How can a small protein grip a site built largely from loops, where oily side chains that favor burial sit beside polar groups that are costly to take out of water? That is the problem posed here to an 85-residue minibinder by PurQ, a subunit of bacterial phosphoribosylformylglycinamidine synthase.

Target sequence: MKAAVIRFPGSNCDFDMYYALQDFGVDADIVTKDQADFDDYDAIFLPGGFAYGDYLRTGAVARFSPAMKAVTQAADAGKLVVGVCNGFQILTEAGLLPGQLMRNAVDGKAPGFINDDVPLQVVNADTPFSSEYGAGATLTIPVAHGEGRYYADAETIANLYANHQVVFTYQENINGSVDNIAGITNKAGNVFGMMPHPERAVDELLGNTDGRAFFKGIVANILAKVK

Starting binder: MIKIIVTLKTSEGEEEYVMEFKKEDAKEVFDEKKEELLKKIKNKQLKAIVDQELRYLIGAPPNQTFNKRVKVDGKDAYVEVKRYD

The predicted pose of the binder on its target:
């Protein structure tokens, strides 16, 4: 199987994503914003990055790149598309996922930039991104963001639940996300975005491996469907 | 000037390491300064954690403090990387 990791200007988590995929035996390429198509790839990863401060809306700039046009085409063709942190923001700005990511704010106060390992809960265990956890399972995944507050209007939130698009929630309201939403899919279930960084919880040397099941599920899904 | 202080608190005590450079030079010198600091850290797991936190810290907003609580050889350890602009 083959995956693309897109390096946008200012990305600093593309390297961690690349090595996480290789650890699971995935043939991964790091590609640029100029990538023309993803025809030869089974999955496309948009890693996070601190593009000179997480408080900037980098998604609006990234969506005009040739790579994002190609990502949209790949998503429409049913390929797996995964956005983490800034990658999630890019997917919402491109219209591939509903809602938006806003500056962190809890009860009218600004918690600022958050860097910590935070507990999540599996809401929908029937996705490629969650199938190796378990219904109602908990996992602890690193976060590093200042603009990680997921927001959508009430109708959008209701639709997310009705279509089983909420995959992970925070156990504590760390950044002010509506309903503690940490990760969602599109309606078709092939585009996924989350603010926590599973690629930072793969290497046993770093002391947290709760992100391994995330990649295991994606790999299992691709192997079951791709020849 | 950017000053970064790495603090390691382990069962064997507390250690502190410092790196410093001009902000305008960061792209050219950060990696070299980081590797010089990492050479002083003997524990393989702590070295890897510090490497990761420094890479994220330099890309984050100014004046951030990152910390991580881990088990090293079965014992509690604390890693802090603090950036002063």
């Amino acid at each position: 199987m083959k995956a693309a990791v897109i390096r946008f200007p200012g990305s600093n988590c593309d390297f961690d994503m690349y090595y996480a995929l290789q650890d699971f035996g995935v043939d991964a390429d790091i590609v640029t914003k100029d990538q023309a198509d993803f025809d030869d790839y089974d999955a496309i990863f948009l890693p996070g990055g601190f593009a000179y401060g997480d408080y900037l809306r980098t998604g609006a700039v990234a969506r005009f790149s040739p790579a994002m046009k190609a990502v949209t085409q790949a998503a429409d063709a049913g390929k797996l598309v995964v956005g983490v942190c800034n990658g999630f923001q890019i997917l919402t700005e491109a219209g591939l996922l509903p809602g938006q990511l806003m500056r962190n704010a809890v009860d009218g106060k600004a918690p600022g930039f958050i860097n910590d390992d935070v507990p999540l809960q599996v809401v929908n265990a029937d996705t490629p991104f969650s199938s190796e956890y378990g219904a109602g399972a908990t996992l602890t995944i690193p976060v590093a963001h200042g603009e990680g507050r997921y927001y959508a209007d009430a109708e959008t939130i209701a639709n997310l639940y009705a279509n089983h698009q909420v995959v992970f929630t925070y156990q504590e309201n760390i950044n002010g996300s509506v309903d503690n939403i940490a990760g969602i899919t599109n309606k078709a279930g092939n585009v996924f975005g989350m603010m926590p960084h599973p690629e930072r919880a793969v290497d046993e040397l770093l002391g947290n491996t709760d992100g391994r099941a995330f990649f295991k599920g994606i790999v299992a899904n691709i192997l079951a469907k791709v020849k | 000037m950017i000053k970064i202080i790495v603090t390691l608190k382990t069962s064997e005590g507390e250690e502190e390491y410092v790196m410093e450079f001009k902000k305008e030079d960061a792209k050219e010198v950060f990696d070299e300064k980081k590797e010089e600091l990492l050479k002083k850290i003997k524990n393989k797991q702590l070295k890897a954690i510090v490497d990761q936190e420094l890479r994220y810290l330099i890309g984050a907003p100014p004046n951030q403090t990152f910390n991580k609580r881990v088990k090293v050889d079965g014992k509690d350890a604390y890693v802090e990387v603090k950036r002063y602009d």

The binder initially meets the target through helix 2, the following loop and strand 3. Every structure and binding effect described here is computed, not measured.

## Step 1: K68G

Is K68G predicted to be affinity-enhancing, affinity-reducing or neutral?

Result: Strongly affinity-reducing. Binder Lys68, on strand 3, only grazes target Asp117 and Leu206, yet with glycine the binder cannot be placed reliably. Those faint contacts do not explain the loss; glycine may destabilize the strand.

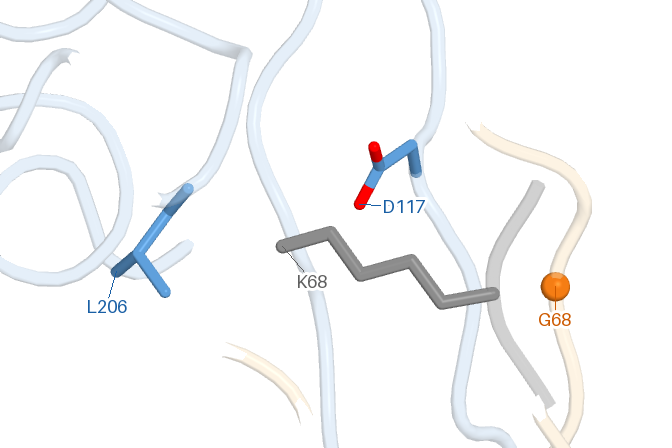
K68G near target Asp117 and Leu206, with the old side chain gray, the new orange and target residues blue. Dashes in these pictures mark polar contacts in a single prediction; some don't hold up in repeat predictions, and the text doesn't count them.

## Step 2: G59E

G59E: keep or toss, binding-wise?

Result: Either; predicted binding is about the same. At the end of helix 2, glutamate packs against and hydrogen-bonds to target Asn12, which glycine only brushed. Binder Tyr56 loses contact with target Cys13, perhaps offsetting this. Glycine stays.

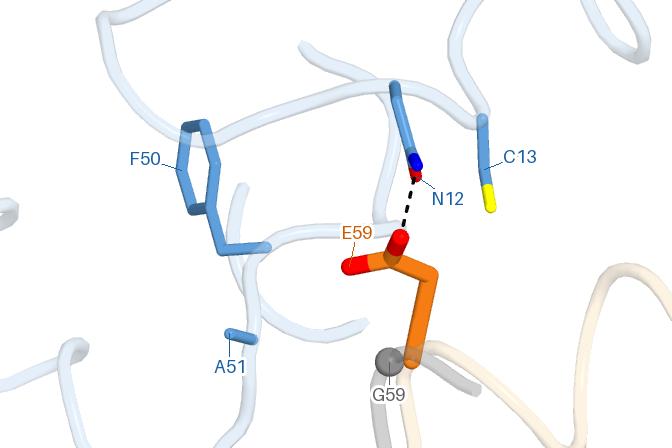
G59E with target Asn12, Cys13, Phe50 and Ala51.

## Step 3: Q45W

How does Q45W alter the way the binder recognizes the target?

Result: Predicted recognition worsens greatly. Binder Gln45, on helix 2, rests against target Leu205 and hydrogen-bonds to its backbone. Tryptophan leaves no dependable bound arrangement, possibly because its rigid bulk does not fit there.

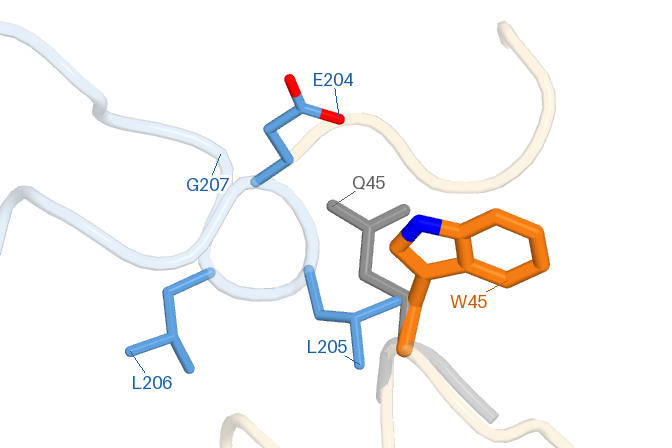
Q45W beside target residues Glu204 through Gly207.

## Step 4: E53D

Is binding diminished in the E53D variant?

Result: No, it is predicted to stay about level. The shorter acid on helix 2 trades a glancing contact with target Asn115 for one with Arg200. New contacts from binder Gln52 and Tyr56 bring no net benefit, and the starting design stands.

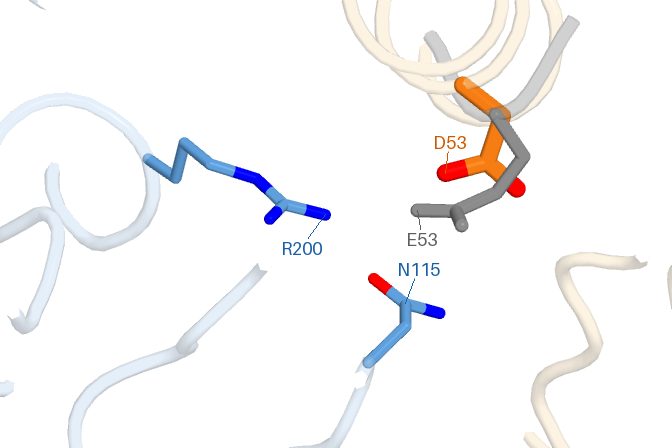
E53D with target Asn115 and Arg200.

## Step 5: G59Y/A60L/K68R

How would you classify the predicted effect of G59Y/A60L/K68R on affinity?

Result: Affinity-reducing. Binder Tyr59 packs against target Asn12, Leu60 in the binder's loop preserves alanine's contact with target Phe113, and binder Arg68 hydrogen-bonds to the backbone of target Leu206. These reasonable-looking contacts leave the decline unexplained, and no single replacement can be blamed.

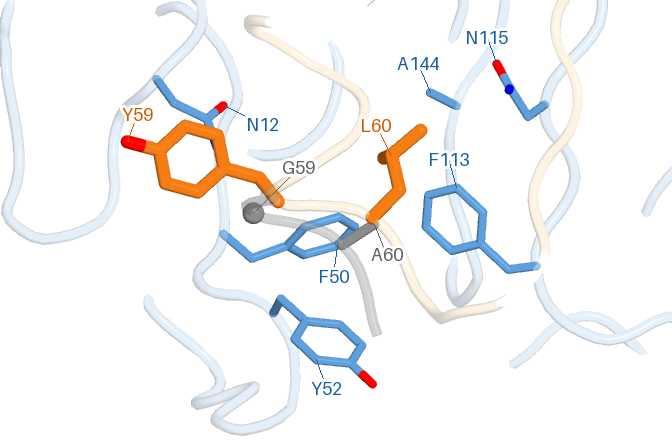
G59Y and A60L among target residues including Asn12, Tyr52 and Phe113.

## Step 6: Y56Q

Y56Q: keep or toss?

Result: Either; modelled binding hardly moves. Binder Tyr56, on helix 2, lies against target Cys13 and Arg200 and hydrogen-bonds to Asp16. Glutamine instead contacts target Ala144 and Arg200, hydrogen-bonding to the latter. The exchange appears even, and tyrosine stays.

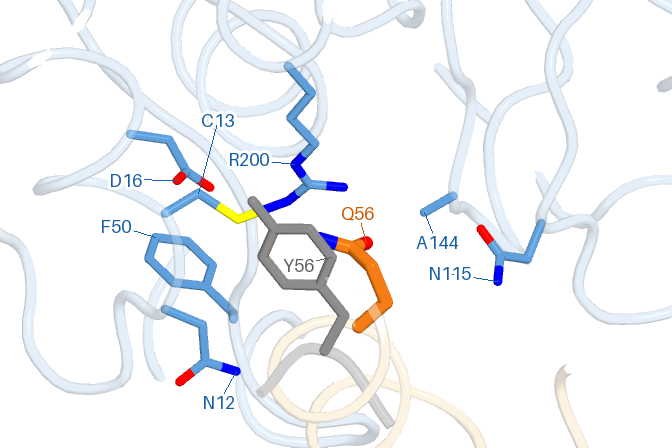
Y56Q near target Cys13, Asp16, Ala144 and Arg200.

## Step 7: K27L/Q45R/Y56F

How does K27L/Q45R/Y56F alter recognition?

Result: Predicted recognition is essentially unchanged, although the binder shifts. Its position 27, on helix 1, still only skims the target. Binder Arg45 hydrogen-bonds to the target backbone at Glu204 and Leu205, while binder Phe56 gives up tyrosine's hydrogen bond and meets target Pro142, Ala144, His197 and Arg200. Possibly cancelling any gain, binder Ile49 leaves target Leu206 and binder Arg55 nears the similarly charged target Arg200. None of the three is carried forward.

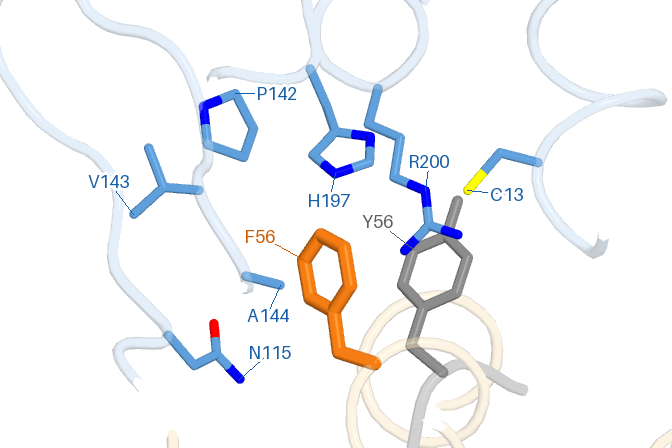
Y56F near target Pro142, Ala144, His197 and Arg200.

## Step 8: Q52H/Y56G/K68W

Is binding diminished in the Q52H/Y56G/K68W variant?

Result: Yes, predicted binding falls sharply, with no trustworthy complex to inspect. Binder Gln52, on helix 2, and Lys68 had only faint contacts, whereas Y56G strips away an interface side chain and may loosen the helix. Their shares of the damage cannot be separated.

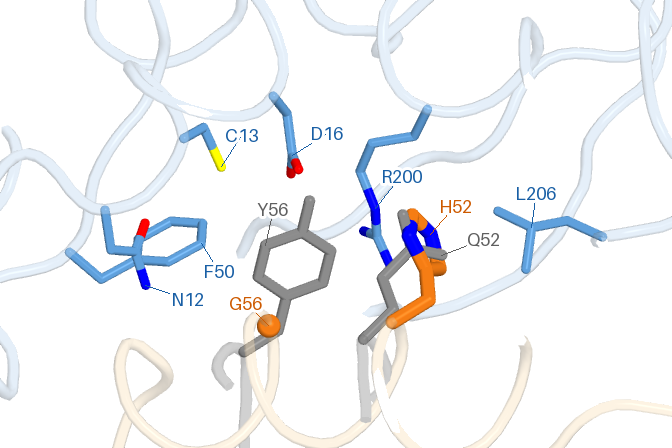
Y56G and Q52H near target Cys13, Asp16, Arg200 and Leu206.

## Step 9: A26V

Is A26V expected to enhance affinity, reduce it or leave it alone?

Result: Enhance it. Binder Ala26, on helix 1, has no lasting target contact, but valine reaches target Tyr52. Covering that aromatic residue plausibly outweighs the lost contact between binder Gln64 and target Phe113. This variant becomes the best design so far.

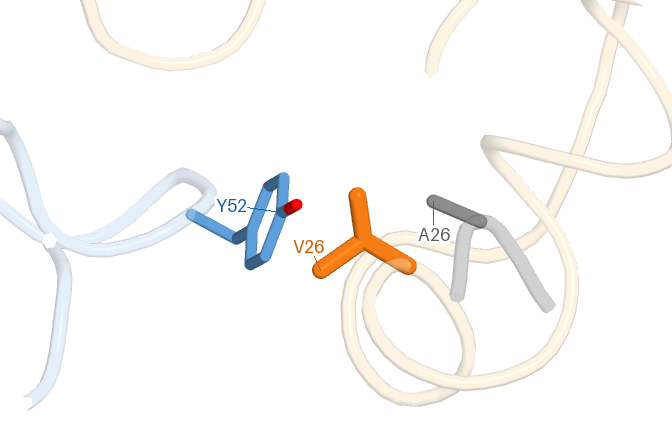
A26V beside target Tyr52.

## Step 10: K27G

K27G: keep or toss, binding-wise?

Result: Toss; predicted binding worsens. In the best design so far, binder Lys27 leans on target Tyr52. Glycine loses that contact, and binder Ile58 also parts from the tyrosine. Lysine's long carbon chain probably serves as a packing surface.

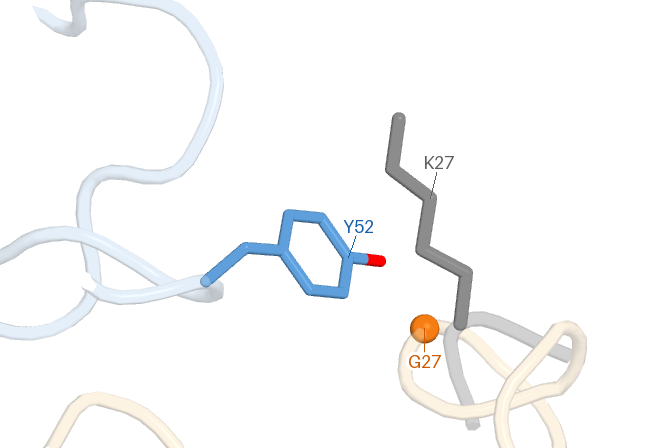
K27G beside target Tyr52.

## Step 11: P61E

How does P61E change recognition of the target?

Result: Modelled recognition worsens. Pro61, in the binder's loop, sits against target Phe113; glutamate instead forms a salt bridge with target Arg103. Binder Ile49 and Tyr56 also lose target Leu206 and Cys13, respectively. The charge pair apparently cannot repay the loss of proline's packing and stiffness.

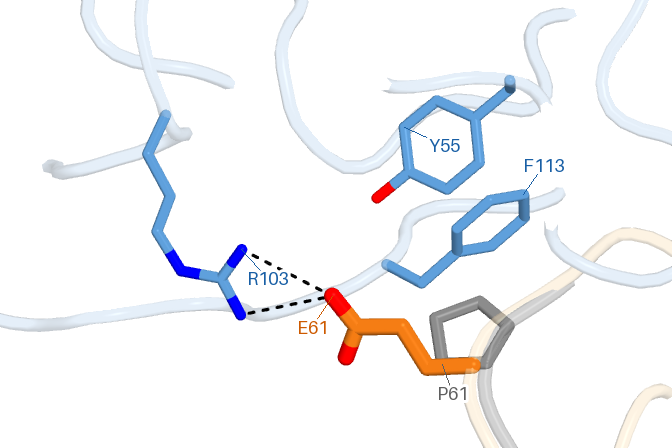
P61E with target Tyr55, Arg103 and Phe113.

## Step 12: K27E/A60Q/F66Y

Does K27E/A60Q/F66Y diminish binding?

Result: Yes, the predicted loss is large. Binder positions 27 and 58 both lose target Tyr52. Binder position 60 exchanges packing against target Phe113 for a backbone-to-backbone hydrogen bond with target Gly53, while Tyr66 on binder strand 3 retains target Phe113 and Asn115. Lost aromatic contacts are a likely cause, though no replacement is tested alone.

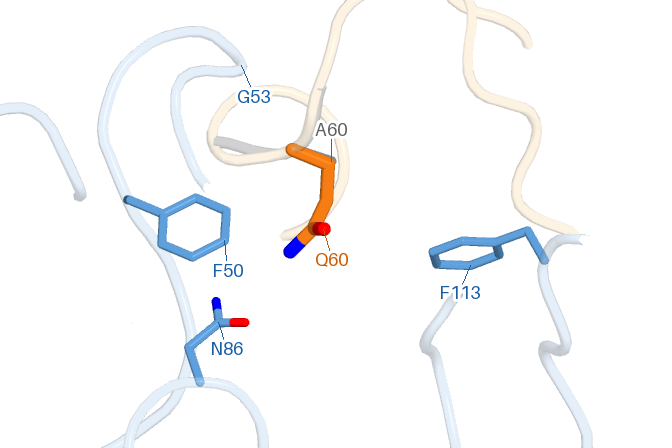
A60Q, with the old binder laid onto the new pose, near target Phe50, Gly53, Asn86 and Phe113.

## Step 13: Y56I

Is Y56I computed to be affinity-enhancing, affinity-reducing or neutral?

Result: Affinity-enhancing. Isoleucine gives up target Cys13 and the hydrogen bond to Asp16, keeps Arg200, and adds Phe113, Asn115 and Ala144. Its compact, branched shape seems to suit this surface. Y56I joins A26V in the best design so far.

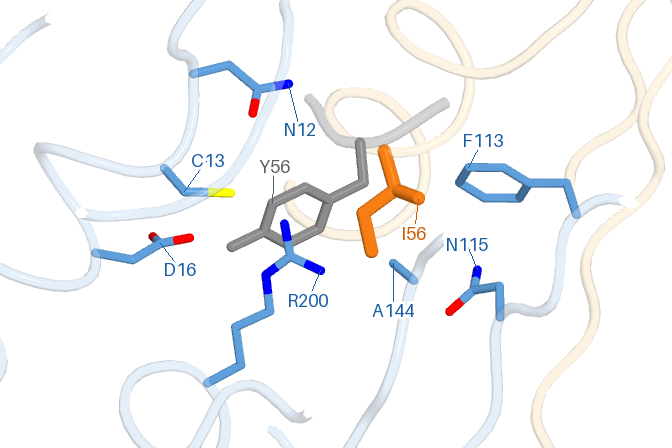
Y56I near target Asp16, Phe113, Asn115, Ala144 and Arg200.

## Step 14: I56L

I56L: keep or toss?

Result: Toss; computed binding worsens. Leucine holds on to target Arg200 but loses Phe113, Asn115 and Ala144. The two isomers are similarly oily, so shape probably decides: isoleucine branches one carbon nearer the backbone.

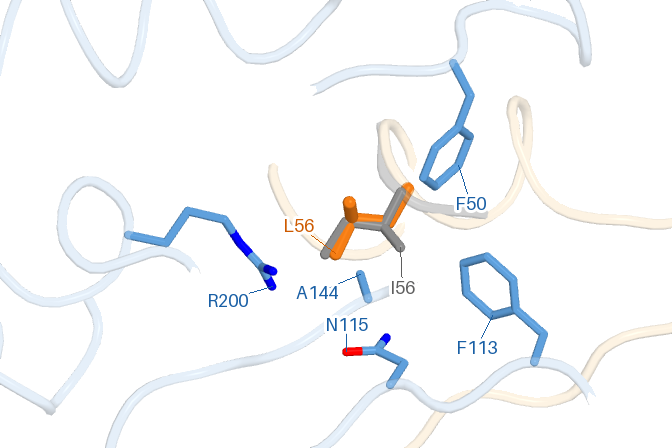
I56L with target Phe50, Phe113, Asn115, Ala144 and Arg200.

## Step 15: Q52L/E53Q/G59V

How does Q52L/E53Q/G59V alter recognition?

Result: Predicted recognition improves, and all three helix 2 replacements are kept. Binder Leu52 retains glutamine's packing against target Arg200 and Leu206, and binder Gln53 preserves the hydrogen bond that Glu53 makes by now to target Asn115. Where glycine hardly reached, binder Val59 packs against target Asn12 and Ala51 and makes a backbone-to-backbone hydrogen bond with target Tyr52.

Binder Pro61 and Pro62 also settle against that tyrosine as binder Val26 leaves it. Binder Lys27 loses a salt bridge to target Asp54, and binder Arg55 loses a backbone hydrogen bond to target Asn12 while nearing target Arg200. The added packing may outweigh these costs, but the credit belongs to the set.

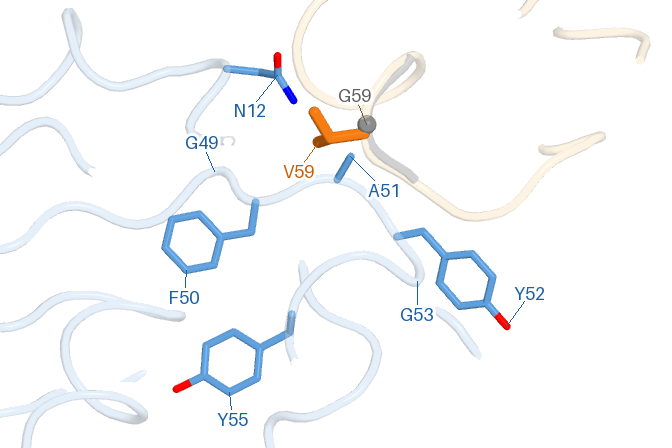
G59V among target residues including Asn12, Ala51 and Tyr52.

## What the target wants

The best design overall is A26V/Q52L/E53Q/Y56I/G59V, which has a confidently modelled interface and is predicted to bind far better than the start.

Final binder: MIKIIVTLKTSEGEEEYVMEFKKEDVKEVFDEKKEELLKKIKNKQLKAIVDLQLRILIVAPPNQTFNKRVKVDGKDAYVEVKRYD

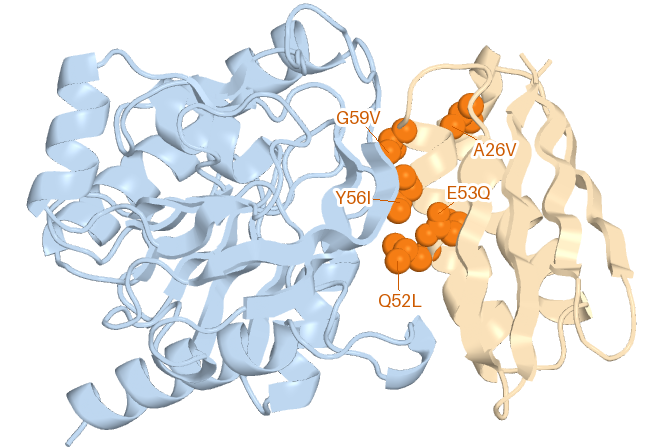
The final complex, with the target pale blue, the binder pale orange and side chains that differ from the start as orange spheres.

The predictions favor a largely nonpolar face on binder helix 2. Its Gln45, Ala48, Ile49 and Leu52 cover target Leu205 and Leu206, and its Val59 meets target Asn12 and Ala51. The clearest preference is for isoleucine at binder position 56, against target Phe113, Asn115 and Ala144. Polar links accompany this packing, from binder Gln53 to target Asn115 and binder Arg55 to target Asp16.

They also favor covering the target's aromatic rings: Phe113 with binder Ala60, Pro61 and Phe66, and Tyr52 with binder Pro61 and Pro62. On helix 1, they prefer Val26 and Lys27, although both were tested before the contacts there changed.

In the binder, they argue against glycine at 27 or 68, tryptophan at 45, leucine at 56 and glutamate at 61, and against trading packing on an aromatic ring for a new polar contact.